The target was bis(5'-nucleosyl)-tetraphosphatase [asymmetrical] from Nitrososphaerota.

Target sequence: MIEETSAGVVIFRRENSKILFLLLNYPSGHWDFVKGKMEEGETTHQTAIRETREETGITDIVFLDDFEEWIKYNFQYHGELVNKKVVFFLAETKTEQVIISHEHLDYIWADYETAMEKTTFDNAKSILTKSKELLGKTLQL

Starting binder: VNFSESSELSSDDMEAALDFFADYLEEVEPSRERRRELLRRAFLAWLANGGAATFDELLEIIEQ

Co-folded model of the target and the binder:
Amino acid sequence: MIEETSAGVVIFRRENSKILFLLLNYPSGHWDFVKGKMEEGETTHQTAIRETREETGITDIVFLDDFEEWIKYNFQYHGELVNKKVVFFLAETKTEQVIISHEHLDYIWADYETAMEKTTFDNAKSILTKSKELLGKTLQL
Amino acid sequence: VNFSESSELSSDDMEAALDFFADYLEEVEPSRERRRELLRRAFLAWLANGGAATFDELLEIIEQ
């Protein structure tokens, strides 16, 4: 049995009255959030910060305290069970410029509707919905 | 702690399987272009099977 933990982050920025979410195009062709495997000695927040820098060049994310969403996955690989957990955070950046890593194909800053259309997998769509719900509460002062 | 004994990939488990496979490929396949090709073939093969294949079955399909 293989156990693995990853951390990801829904990154957003404000453009006037609009909220834009960052999506990356992965090598397989699917669209998803920044995420990656935890390295030894990291907290999940530290993983999310490192992966954000490595994959996008963004260094100024600020986490929203009330967003921590865990997802569990299970599958077989060469006859061995893989149990994977991914935690997603929600973070704001003031950075618009994205420098994608060589491992990604493209990126987009997308409003909620476009981001829902582009995200490929149901769990990514669920995380995006939860992100919009929290932002609606948090940003309506 | 709950473990799944399911061998078939759900739609969401495929997402995690692709990430797992990408990490494996970085260890064993130095060519970025080949890694991208294999990852794309795995995803397309899973789609072509209506999301009902195991990851090991997909790997067998792309290893020709």

All structures and shifts in binding described here were predicted by computation, not measured.

## Design 1: Leu9Tyr

Due to Leu9Tyr, the predicted interaction was undermined, and the starting binder remained the baseline. Leu9, in a binder loop, had rested against the target's Phe75. Tyrosine only grazed that ring and its neighbours Asn74 and Gln76, and binder Leu18 lost contact with target Ser28. The larger, more rigid side chain probably fitted Phe75 less well.

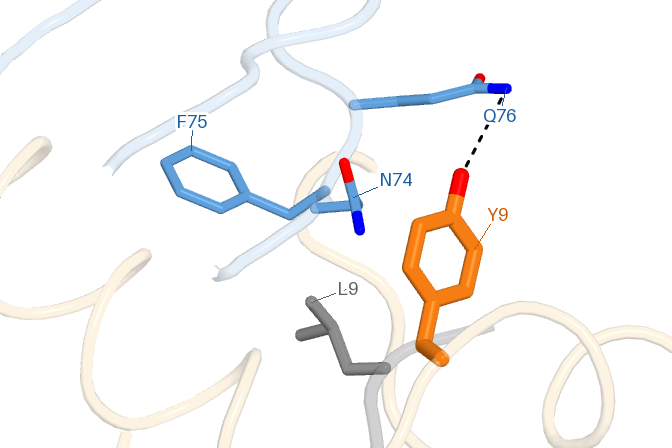
Leu9Tyr beside target Asn74, Phe75 and Gln76, with the old side chain gray, the new one orange and target residues blue. Throughout, dashed lines are the polar contacts of just the one model drawn; the text goes by what most predictions agree on, which may be fewer bonds.

## Design 2: Arg40Gln

With Arg40Gln applied, predicted binding was maintained, and the change was not kept. In the binder's second helix, arginine had only brushed target Pro27 and Ser28. Glutamine hydrogen-bonded to the Pro27 backbone and lay against Ser28, but the new bond may have done little more than replace one to water.

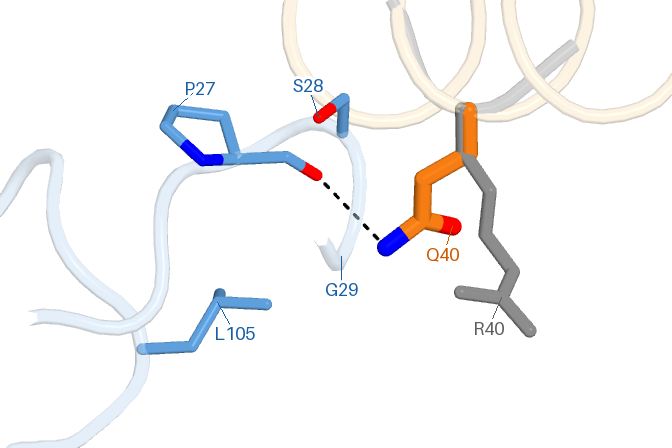
Arg40Gln with target Pro27, Ser28, Gly29 and Leu105.

## Design 3: Glu15Met, Ala17Asn, Phe20Leu, Asp56Asn

Modelled with the target, the variant carrying Glu15Met, Ala17Asn, Phe20Leu and Asp56Asn seemed a weaker binder and was dropped. In the first helix, Met15 touched target Tyr73, Phe121 and Asn123 but lacked glutamate's salt bridge to Lys35 and hydrogen bond to Tyr73. Asn17 scarcely met target Phe75, where alanine had packed, and Leu20 lost phenylalanine's reach to target Ile2 and Val82. In the third helix, Asn56 let go of target Tyr77, His78 and Gly79. No single loss could be blamed.

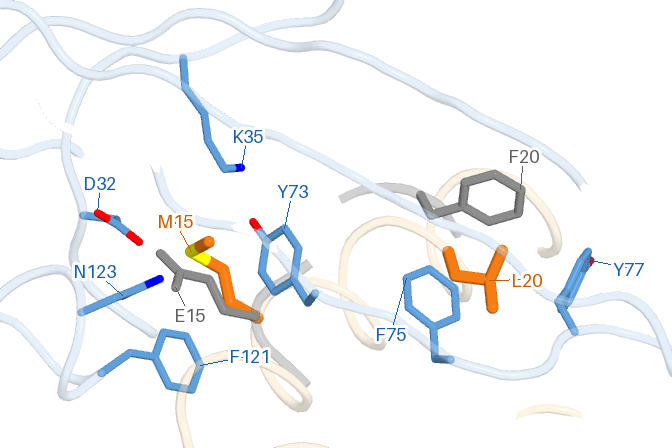
Glu15Met and Phe20Leu among target Lys35, Tyr73, Phe75, Tyr77 and Phe121.

## Design 4: Met14Phe

Met14Phe left the computed interaction undisturbed and was not adopted. Both side chains leaned on target Phe121 from the first helix. Gains elsewhere, including binder Phe21 against target Tyr77, may have balanced lost polar contacts such as the salt bridge from binder Asp19 to target Lys84.

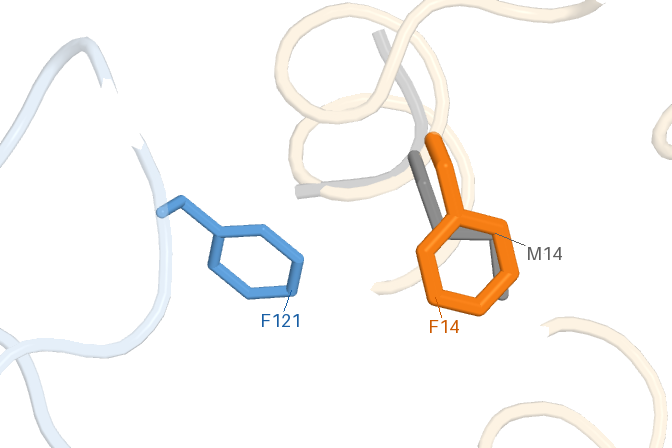
Met14Phe next to target Phe121.

## Design 5: Phe43Trp

With Phe43Trp applied, binding was expected to stay about the same, so the baseline stood. In the second helix, tryptophan kept phenylalanine's contacts with target Ser28, Thr120 and Phe121 but lost His30. The site apparently had room for a larger ring without offering it any new partner.

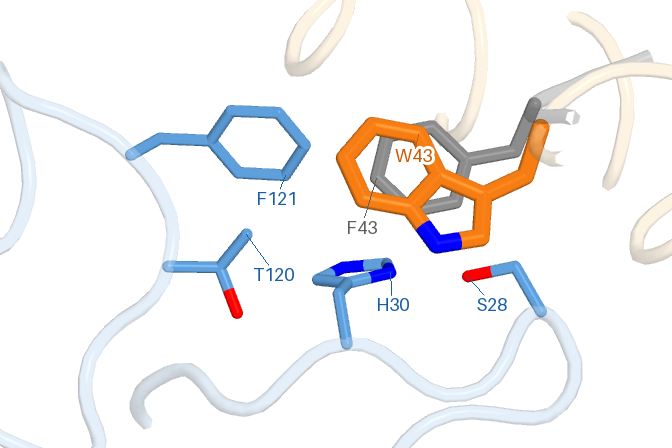
Phe43Trp with target Ser28, His30, Thr120 and Phe121.

## Design 6: Met14Gln, Glu15Gln, Phe20Trp, Leu39Met

The variant combining Met14Gln, Glu15Gln, Phe20Trp and Leu39Met was modelled as a weaker binder and set aside. In the baseline, these positions had met the target at Phe121, at Lys35 and Tyr73, around Phe75, and at Pro27 and Ser28, respectively. The variant could not be placed reliably on the target, so its contacts offered no explanation.

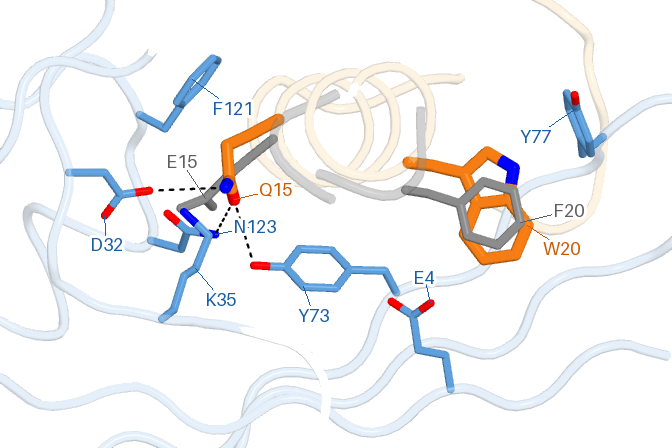
Phe20Trp and Glu15Gln with target Glu4, Lys35, Tyr73, Tyr77 and Phe121.

## Design 7: Glu15Ile

Due to Glu15Ile, the modelled interaction was weakened, and glutamate stayed. Isoleucine packed against target His30 and Phe121 but could form neither the salt bridge to Lys35 nor the hydrogen bond to Tyr73. Placing a branched, nonpolar group among these polar residues probably cost more than was saved by removing a negative charge near target Asp32.

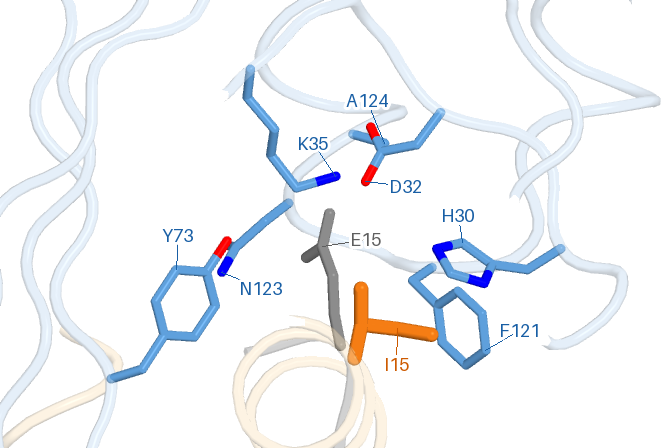
Glu15Ile among target His30, Asp32, Lys35, Tyr73 and Phe121.

## Design 8: Asp19Leu

With Asp19Leu in place, predicted binding held steady, and the baseline was unchanged. Asp19, in the first helix, had formed salt bridges with target Lys35 and Lys84, and leucine packed against the same residues. Lysine has a long hydrocarbon stem, so nonpolar contact may have substituted for charge pairing.

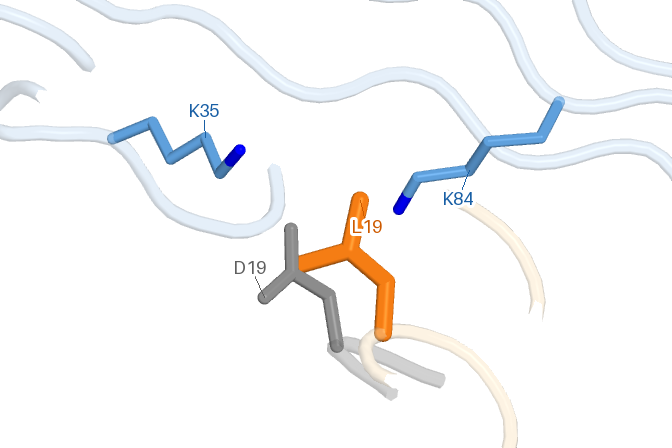
Asp19Leu beside target Lys35 and Lys84.

## Design 9: Ser6Asn

The Ser6Asn variant, modelled in complex with the target, seemed no different as a binder and was not kept. This binder loop position went from no stable contact to a glancing one with target Gln76. A backbone hydrogen bond also appeared from binder Glu5 to Gln76, without evident benefit.

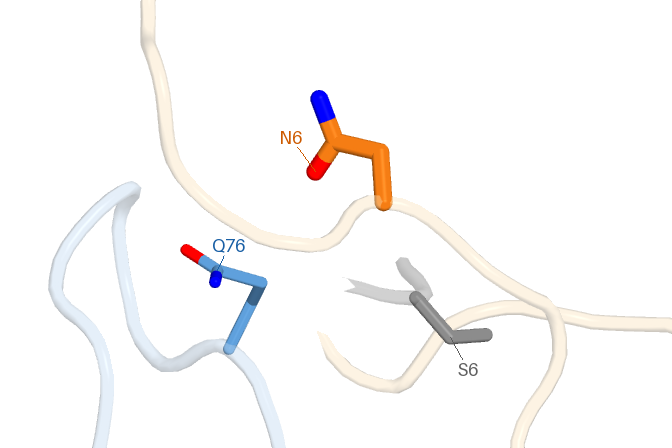
Ser6Asn near target Gln76, with the old binder overlaid on the new pose.

## Design 10: Phe3Leu, Ser11Arg, Glu15Ser, Asp56Thr

Together, Phe3Leu, Ser11Arg, Glu15Ser and Asp56Thr left the predicted interaction undisturbed, and none was carried forward from this design. Binder position 3 still had no lasting contact, and Arg11, like serine, only skimmed the target around Phe121. Ser15 kept Phe121 but lost the bonds to target Lys35 and Tyr73, while Thr56 disengaged from the target's His78 loop. New packing, including binder Leu18 on target His30, may have compensated. In this combination, at least, Glu15 was dispensable.

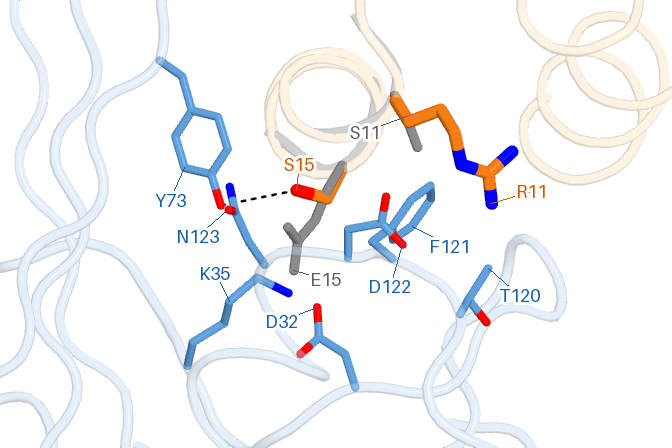
Glu15Ser and Ser11Arg with target Lys35, Tyr73, Thr120, Phe121 and Asp122.

## Design 11: Arg40Tyr

With Arg40Tyr applied, predicted binding was reduced, and arginine was retained. Tyrosine made the same marginal contact with target Pro27 and Ser28. A hydrogen bond from binder Asp12 to target Asn123 disappeared, but it had also vanished in designs that fared no worse, so the contacts did not explain the decline.

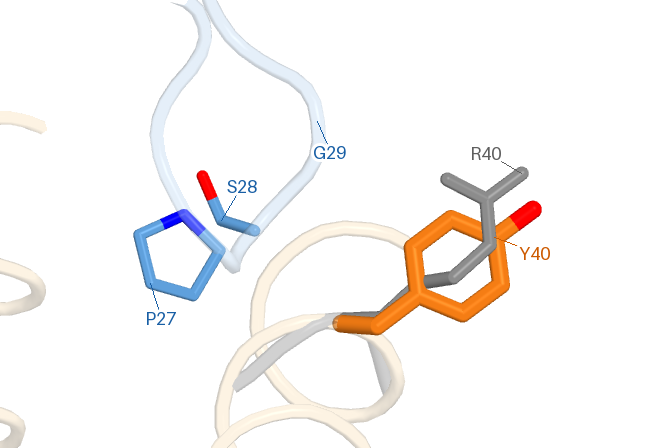
Arg40Tyr alongside target Pro27, Ser28 and Gly29.

## Design 12: Asp12Asn

The Asp12Asn variant, modelled with the target, seemed a stronger binder and became the baseline. Early in the first helix, Asp12 had sat close to the target's negatively charged Asp122. Asparagine, similar in shape but neutral, kept the hydrogen bonding and packing with target Asn123, though it lost contact with Tyr73 and the Asp122 backbone. Relief of charge repulsion was a plausible cause. New hydrogen bonds from binder Ser11 to the Asp122 backbone and from binder Glu63 to target His78 may also have helped.

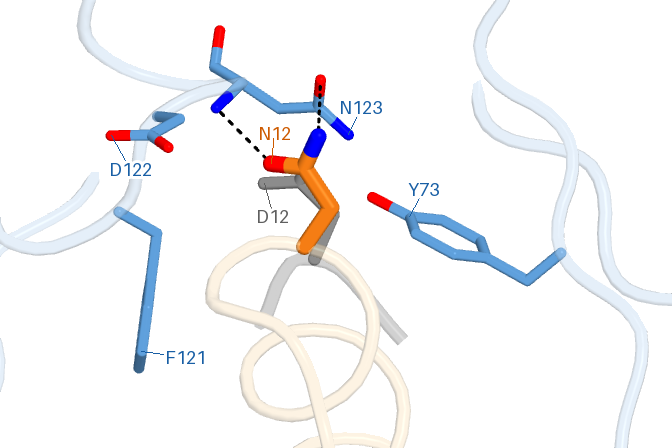
Asp12Asn with target Tyr73, Phe121, Asp122 and Asn123.

## Design 13: Phe55Met

Due to Phe55Met, the computed interaction was reinforced, and the change joined Asp12Asn in the baseline. Both side chains lay against target Phe75 from the third helix, and binder Leu9 now regained its contact with that ring. Flexible methionine may have let the binder settle better around Phe75, although the contacts gave only thin evidence.

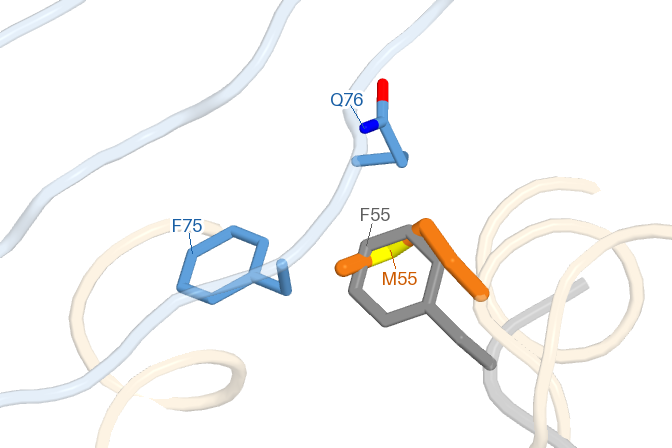
Phe55Met beside target Phe75 and Gln76.

## Design 14: Ser11Arg, Asn12Asp, Glu26Lys, Ala45Leu

With Ser11Arg, Asn12Asp, Glu26Lys and Ala45Leu applied, predicted binding was enhanced, and all four entered the baseline alongside Met55. Glu26, late in the first helix, had faced the like charge of target Glu103. Lysine removed that repulsion and lay against Glu103, though without a salt bridge. Arg11 only brushed target Phe121 and Asp122, and position 45 in the second helix still made no steady contact.

Asn12Asp undid the earlier change, returning a negative charge near Asp122 and giving up hydrogen bonding to target Asn123. The added positive charges may have outweighed this, but no change was isolated as the cause.

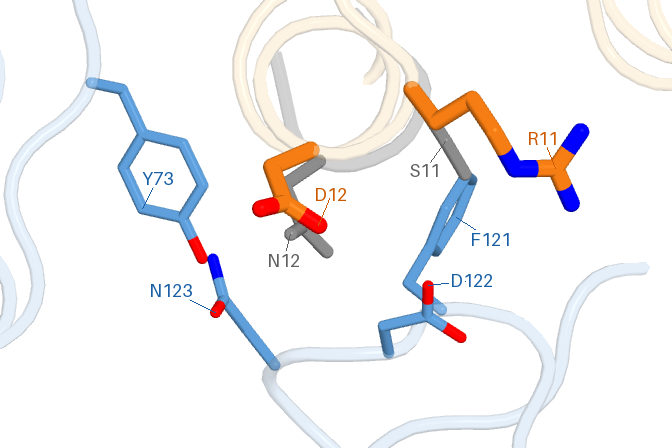
Asn12Asp and Ser11Arg with target Tyr73, Phe121, Asp122 and Asn123.

## Design 15: Asp12Thr, Glu15Ile, Tyr24Val, Leu59Gln

Modelled in the complex, the variant with Asp12Thr, Glu15Ile, Tyr24Val and Leu59Gln seemed a far weaker binder and was discarded. Thr12 touched target Tyr73 instead of Asn123, while Ile15 lost Tyr73 and kept only Phe121. Val24, like tyrosine, hardly reached target Tyr77, and Gln59 preserved leucine's packing while adding a hydrogen bond to target His78. Glu15Ile had been unfavorable alone and probably contributed, but its share of this larger drop was unknown.

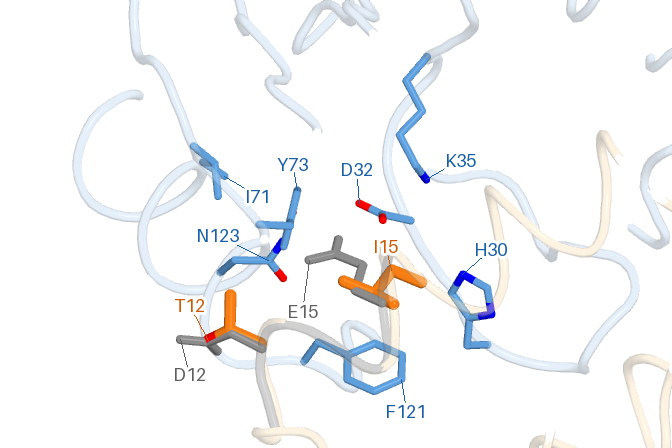
Glu15Ile and Asp12Thr among target His30, Lys35, Tyr73, Phe121 and Asn123.

## Design 16: Phe3Asp

Phe3Asp left the modelled interaction undisturbed and was not adopted. Neither residue held any lasting contact with the target from the binder's N-terminal loop, which probably explained why so drastic a switch in chemistry mattered so little.

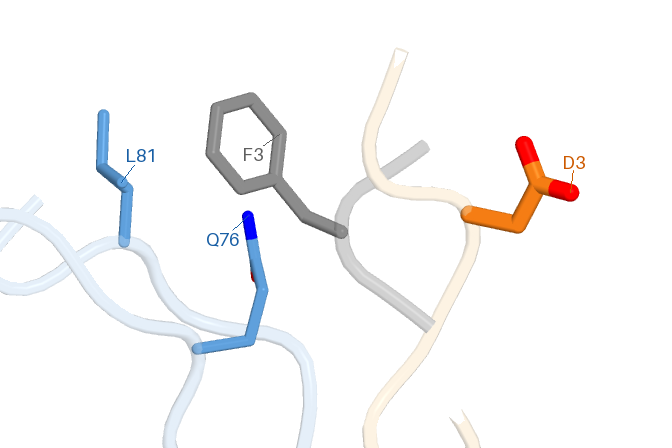
Phe3Asp with target Gln76 and Leu81.

## Design 17: Glu5Met, Asp19Trp, Leu39Ser, Glu63Gln

With Glu5Met, Asp19Trp, Leu39Ser and Glu63Gln applied, predicted binding was greatly reduced, and the baseline stood. Binder Glu5 had hydrogen-bonded to the backbone of target His78 and Gly79, and binder Glu63 to target Tyr77 and His78. Neither replacement held on. Trp19 traded the salt bridges with target Lys35 and Lys84 for packing on them and on target Ser6 and Val86, while Ser39 still touched target Pro27 and Ser28. Since leucine had been tolerated at position 19, the lost salt bridges alone seemed an unlikely cause. Tryptophan's bulk or the release of His78 may have mattered more.

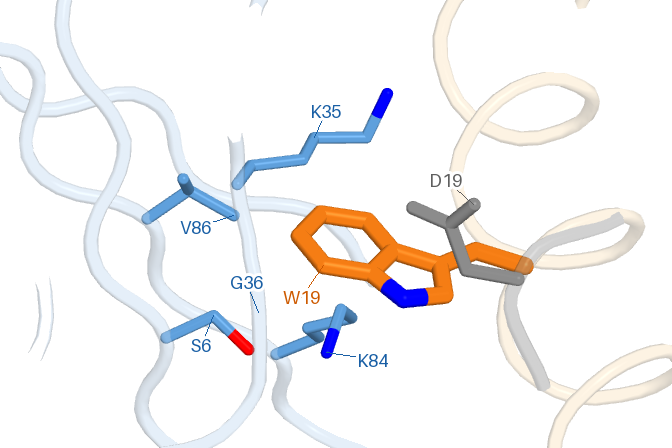
Asp19Trp with target Ser6, Lys35, Gly36, Lys84 and Val86.

## What the predictions favored

Design 14 was the best overall and was predicted to bind far better than the starting binder, from which it differed by Ser11Arg, Glu26Lys, Ala45Leu and Phe55Met.

Final binder: VNFSESSELSRDDMEAALDFFADYLKEVEPSRERRRELLRRAFLLWLANGGAATMDELLEIIEQ

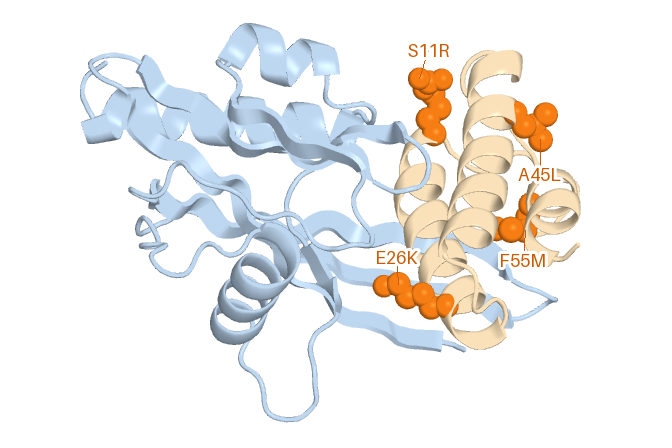
The final complex, with the target pale blue, the binder pale orange and side chains that differ from the start as orange spheres.

The final interface, predicted with confidence, rested largely on nonpolar side chains meeting the target's aromatic residues. Binder Leu9, Ala17, Phe20 and Met55 gathered around target Phe75, with Phe20 and Leu59 covering target Tyr77. Binder Met14, Leu18 and Trp46 met target Phe121, and binder Leu39 and Phe43 lay along the target stretch from Pro27 to His30. The predictions favored leucine over tyrosine at position 9 and methionine over phenylalanine at 55, while extra aromatic bulk at 14 or 43 brought nothing.

Among the binder's polar positions, they favored glutamate over isoleucine at 15, facing target Tyr73, and accepted aspartate or leucine at 19, facing target Lys35 and Lys84. Less negative charge near target Asp122 and Glu103 appeared helpful, as seen for Asn12 alone and for Arg11 and Lys26 only within a group. The single changes to avoid were Leu9Tyr, Glu15Ile and Arg40Tyr. Replacing binder Phe20, or giving up the hydrogen bonds from Glu5 and Glu63 around target His78, also looked risky, though that evidence came only from combined changes.